User: A lysine juts from the end of a helix, next to a leucine, at a surface site on ribose-5-phosphate isomerase from Liquorilactobacillus. How does a helical minibinder meet it?

Target: MRIITAITERALEFIKPGMTISLGGGSNVHDLAVALATKPQLKLTLCTPSELTYQACLKLGLKMTTLTQIKDLDLAFDGCDSLDYQLRALKSNGGIHTLEKICAQKAQAYIILTKSERLTPQLNPAIPLTLEVISPAVSTVSSLLSAPGIQIQQRLASTVASFARTPSGNCLLDCYAQNWHEITTFAHKAASLNGVIGTSFFEDYVTNVLALEADNSVKEIRKDEFK

Starting binder: DEYGENLEEKNPEENLLIVLILIFEALDEGVDDSALDEAYALRNEAQDMMAEDGDPEEIKPILIKAIRVLQAKIREQRAAN

The two are predicted to dock like this:
């Protein structure tokens, strides 16, 4: 009987005793956190961009370090909402992409754990480009990015009658397009606007992908394999 | 291997800890965490001993006790329903 998932077994191959590692969100990363909780002899230093992952890891008995106390990471593991063949990702649904980018930029390797179906030739247009925006800039950013074929929505909170706020107290704008052929141009324009803290487009961050196939095999894709 | 008799039992404390954590995950909905404090404390003790390279023969009974505490709680929950 398999207790640890196939994708978790492959992720563990990257991990060496004494490493400093960031754990992001999603069920695959949670399964990795469970596995790490059974291996305290690795003596890892762990952090996360996600309050939910932080609390889940504490509940598992893991010792967690705050992100502000970490200068460099050996590895960062996370999921994604969409990933293309150039290893460019959208990480939009969680609303914490700015903190996720901070982890990715500190890491020697940024490893995405995903179902293979999320890896497609082009980014999935059902997934928005999400912007973290300071509240005074929301209407201006929306106006400047409006264009035919672009729909922009400010994200609502799920249980409070208000708009969503990020951990830093900022707003979220979800930008939908009919396709993401021009995502680089659009995301760069969005990132250039005053008041935009960051976008959910991870252009040059992902170094490795572990893709779970339908037959439960795991395929690894490295950044250089597409060049 | 030189001894032969221990190959099948490599990392038995890890396997017990996996089982214990999976039981916790199965109970996390609808059970007050404070009602499970003894089992959590035993798990934390075992994890700390493992992080300090403690003796597996001292760690295994702690994990078995934690599992038994959880199993007793599951039986109580089923009897109440």

Model: That lysine is the target's Lys59. The binder's first helix lies across target Ala37 and Thr38, and its second reaches Lys59, Leu60 and Pro40. Every structure and binding change here is a computational prediction, not an observation.

User: Binder Glu25 hydrogen-bonds to target His30, and binder Asn44 grazes Gly61. What does E25D/N44H do?

Model: It ranks far worse than the start, with no reliable placement on the target. The shorter aspartate may fall short of His30, or histidine may crowd Gly61.

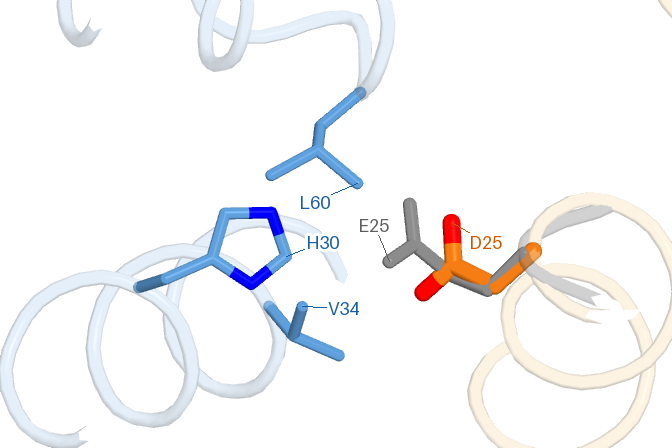
E25D near target His30, Val34 and Leu60, with the old side chain gray, the new one orange and the target blue. These views use one predicted model apiece and draw its polar contacts as dashes; the description keeps to bonds found in a majority of the models.

User: And L17R/Q47L? Binder Leu17 rests on target Thr38, while binder Gln47 hydrogen-bonds to the Ala37 and Leu60 backbone and touches Pro40 and Gly61.

Model: This is computed to be unfavorable. The binder slides, with its Arg17 bonding to target Arg2's backbone and touching Ile4. Leu47 still meets Pro40 and Gly61, but its hydrocarbon side chain cannot make glutamine's hydrogen bonds, a plausible cost.

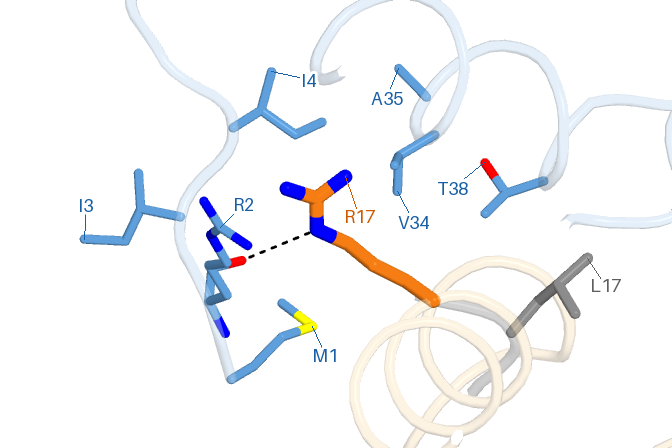
L17R beside target Arg2, Ile4, Val34 and Thr38.

User: A46G/L63F changes binder helices 2 and 3, where neither residue has lasting target contact. What happens?

Model: It ranks better and becomes the best design so far. Neither new residue reaches the target, but the binder resettles. Its Glu13 replaces Glu14 opposite target Lys39, Leu16 and Leu20 meet Thr38 and Val34, and Ile18 and Ile21 lose their contacts. Altered packing within the binder may be responsible.

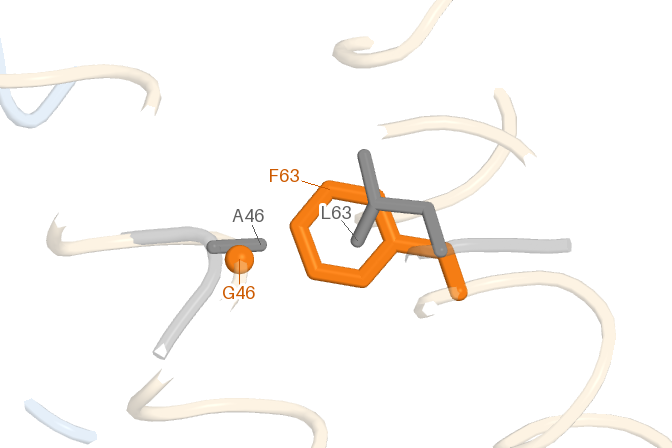
A46G/L63F, with no target residue close enough to draw.

User: Binder Glu13 now hydrogen-bonds to target Thr38 and salt-bridges Lys39. Binder Arg43 bonds to Lys59's backbone and lies against Leu60 and Gly61. What about E13Y/R43K?

Model: The pair is computed to be strongly unfavorable, and the binder's position becomes uncertain. Tyrosine gives up the negative charge, while lysine stays positive but lacks arginine's flat, hydrogen-bonding tip. Either could matter.

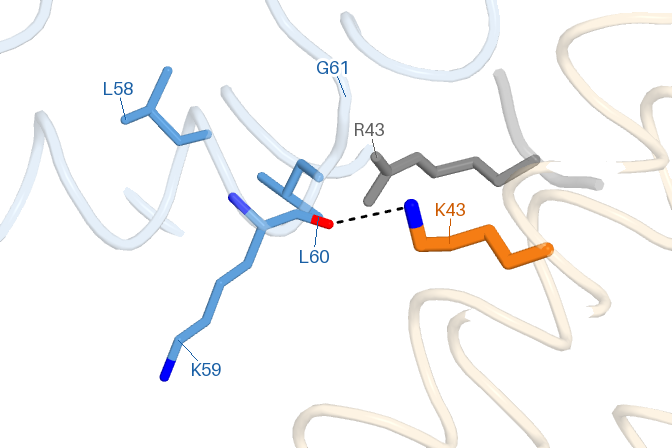
R43K beside target Leu58, Lys59, Leu60 and Gly61.

User: F24I/R43A changes that arginine along with binder Phe24, which covers target Ala56, Lys59 and Leu60. How does it fare?

Model: It ranks worse than the best design so far. Binder Ile24 touches target His30 instead, and Ala43 makes no lasting contact. Both smaller side chains probably leave the patch around Leu60 uncovered.

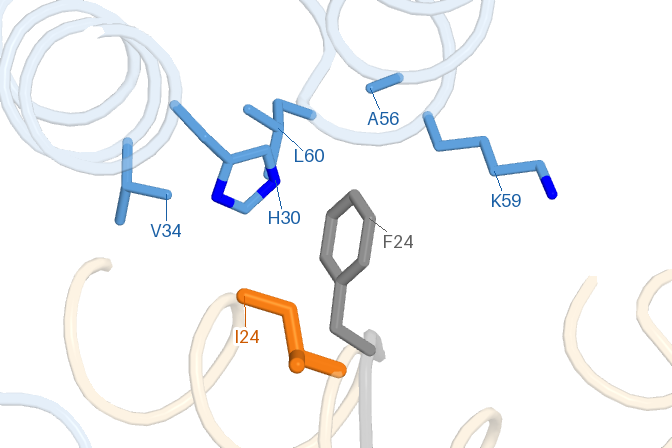
F24I among target His30, Val34, Ala56, Lys59 and Leu60.

User: What about R43M/D48F? Binder Arg43 holds the target's Lys59 backbone, while Asp48 has no regular partner.

Model: That design ranks much worse. The binder docks differently, with its Met43 against target Tyr176 and Phe48 skimming Asn93. Methionine cannot supply arginine's hydrogen bond, which may help fix the original placement.

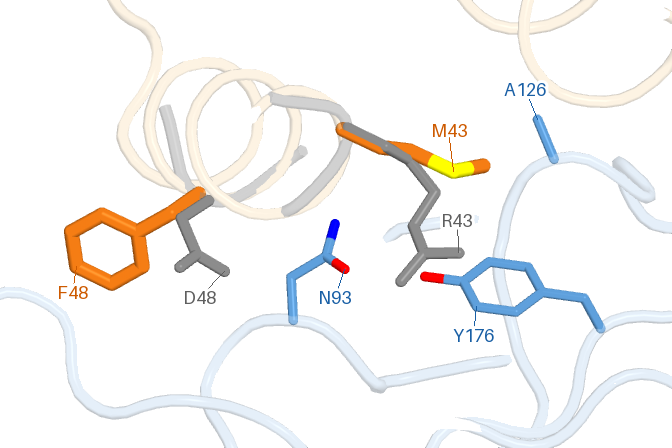
R43M/D48F near target Asn93, Ala126 and Tyr176, with the old binder superimposed on the new placement.

User: E13M/F24K replaces the binder's partner for target Thr38 and Lys39, and its ring over Ala56, Lys59 and Leu60. What is the result?

Model: It is computed to be unfavorable. Binder Met13 touches Thr38 without a salt bridge, and Lys24 finds no partner. Binder Leu20 and Leu27 lose contacts too, though Asp48 gains target Lys63. A positive charge likely suits a greasy patch beside Lys59 poorly.

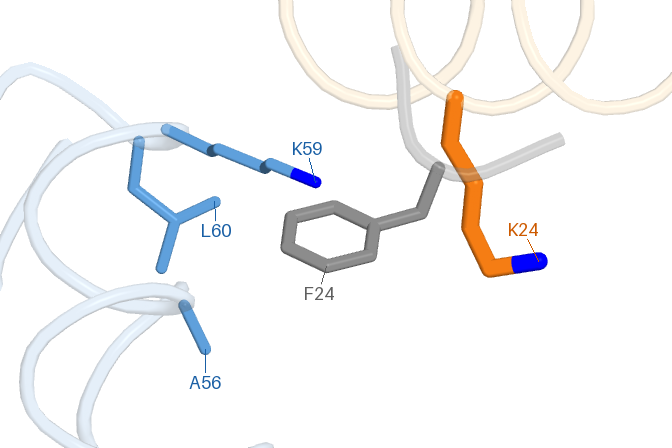
F24K facing target Ala56, Lys59 and Leu60.

User: Binder Tyr40 only brushes target Lys59, whose backbone Arg43 binds. How does Y40L/R43N compare?

Model: It ranks far worse. Binder Leu40 settles against Lys59 and Asn43 bonds to Leu60's backbone, but Gln47 loses its bond to Ala37. Asparagine seems too short to stand in for arginine.

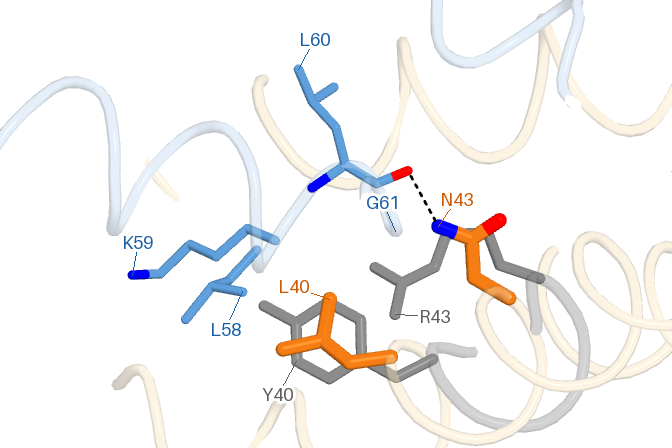
Y40L/R43N beside target Leu58, Lys59, Leu60 and Gly61.

User: And E13Q/R43Y, at the binder residues that hold target Lys39 and the Lys59 backbone?

Model: These changes are computed to be highly unfavorable, and no trustworthy complex emerges. Glutamine keeps glutamate's shape without its charge, and tyrosine is stiffer than arginine, so both contacts may suffer.

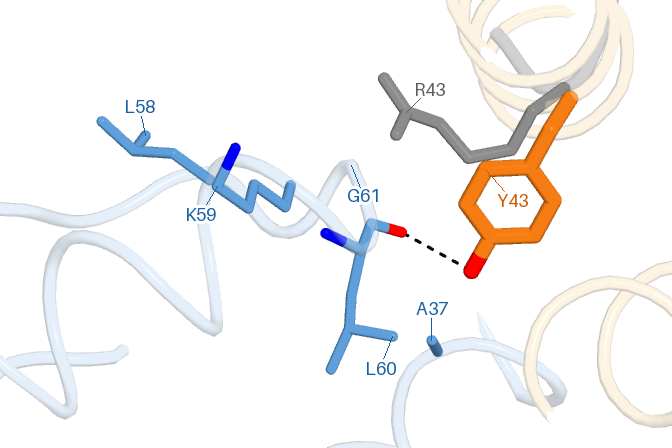
R43Y near target Ala37, Lys59, Leu60 and Gly61.

User: Binder Glu14 touches target Met1. What if it and Arg43, over Lys59 to Gly61, are trimmed in E14A/R43A?

Model: The design ranks much worse. Neither alanine stays in contact, although binder Tyr40 leans onto Lys59. Losing arginine is the likely common problem, but the contacts don't explain why this falls further than F24I/R43A.

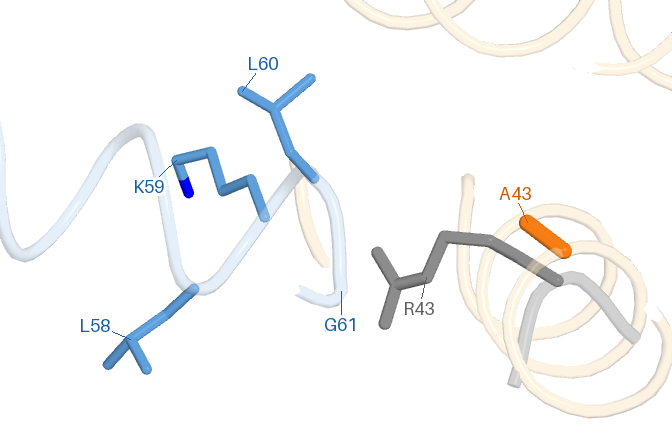
R43A opposite target Leu58, Lys59, Leu60 and Gly61.

User: Binder Asn15 sits clear of the target, and Asn44 just reaches Gly61. What does N15L/N44S do?

Model: It is computed to be favorable and is carried forward as the best design so far. Neither new residue holds the target, but binder Glu52 gains a salt bridge to target Lys43. Leucine may steady the helix, or serine may leave more room by Gly61; their effects can't be separated.

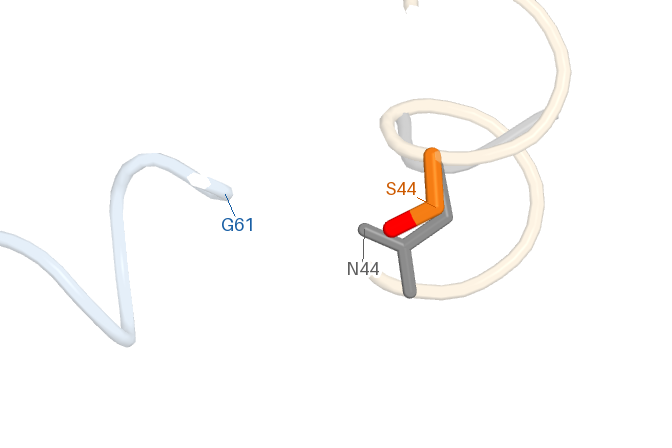
N44S near target Gly61.

User: What about D33E/D53N? Binder Asp33 grazes target Lys59, and Asp53, in a loop, now has no partner.

Model: It ranks about the same, so neither change is kept. Binder Glu33 still only grazes Lys59 and Asn53 stays free, leaving the interface much as it was.

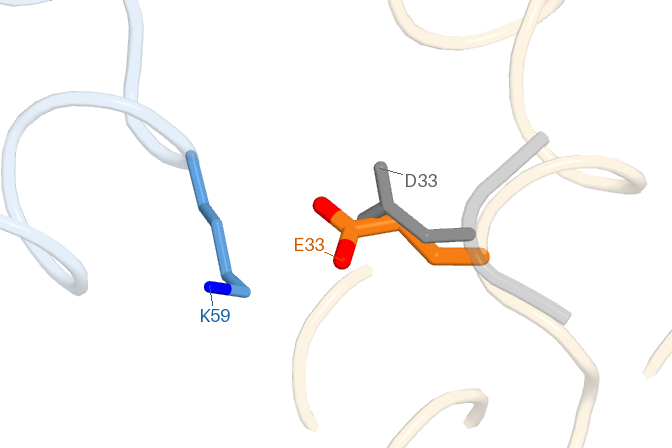
D33E near target Lys59.

User: Binder Leu16 and Leu17 both rest on target Thr38. How does L16F/L17F fare?

Model: It ranks far worse. Binder Phe16 touches Ala37 and Thr38, and Phe17 spreads over Arg2, Ile4, Val34 and Thr38, but Glu52's bridge to Lys43 disappears. The rings may be too bulky for the helices to sit comfortably, despite the wider contact.

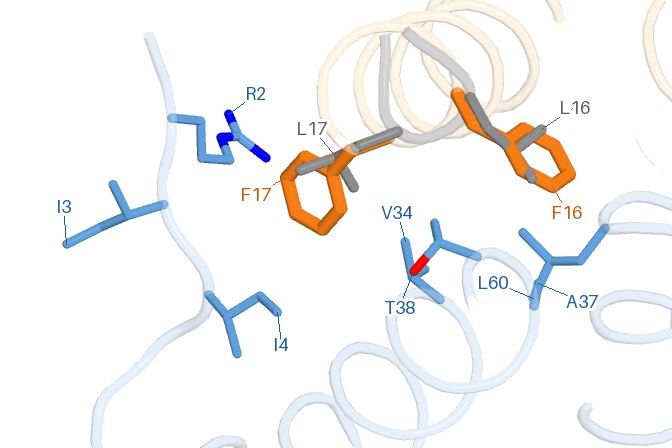
L16F/L17F among target Arg2, Ile4, Val34, Ala37 and Thr38.

User: E13F/Y40L replaces binder Glu13, paired with target Lys39, and Tyr40, at the fringe of Lys59. What follows?

Model: It is computed to be very unfavorable, with no dependable binding position. Every design lacking Glu13 ranks worse, suggesting its charge matters, though Y40L also appears in an earlier poor design.

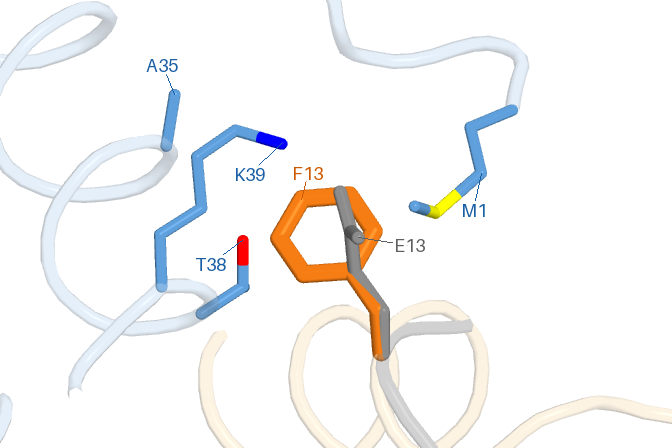
E13F near target Met1, Ala35, Thr38 and Lys39, with the variant overlaid on the earlier design's placement.

User: And D33E/E58K? Binder Asp33 brushes target Lys59, while Glu58 on helix 3 is away from the interface.

Model: The ranking is essentially unchanged, so these aren't kept. Binder Glu33 now salt-bridges Lys59, and Lys58 makes no contact. An exposed charge pair may add little because water competes for both partners.

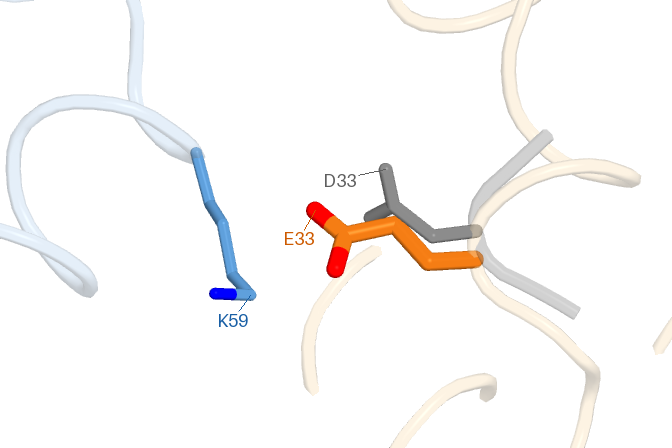
D33E opposite target Lys59.

User: Which design is best overall, and what does this target want?

Model: The best carries N15L/N44S/A46G/L63F. It ranks far better than the start and has a confidently predicted interface.

Final binder: DEYGENLEEKNPEELLLIVLILIFEALDEGVDDSALDEAYALRSEGQDMMAEDGDPEEIKPIFIKAIRVLQAKIREQRAAN

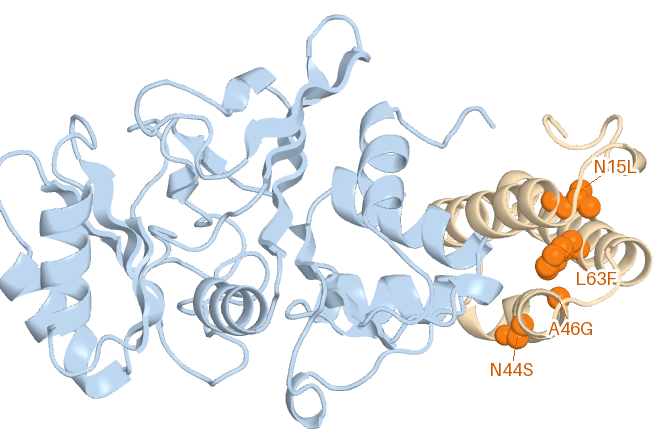
The final complex, with the target pale blue, the binder pale orange and side chains differing from the start as orange spheres.

Model: The predictions favor a hydrophobic face on binder helix 1: leucines at 16 and 17 against target Thr38, Leu20 over Val34, Ala37 and Leu60, the Phe24 ring across His30, Ala56, Lys59 and Leu60, and Leu27 beside Lys59.

On helix 2, they favor side chains that hydrogen-bond to the target's backbone: Arg43 to Lys59, and Gln47 to Ala37 and Leu60. Binder Met50 and Ala51 supply nonpolar cover for Pro40. Around the rim, binder glutamates at 2, 13 and 52 meet target Arg2, Lys39 and Lys43.

The predictions disfavor replacing binder Arg43, Glu13 or Phe24, or enlarging Leu16 and Leu17 together, although all changes come in pairs, so individual effects remain inferred. Extra contacts alone need not help, and both predicted gains come from changes whose new side chains stay off the target.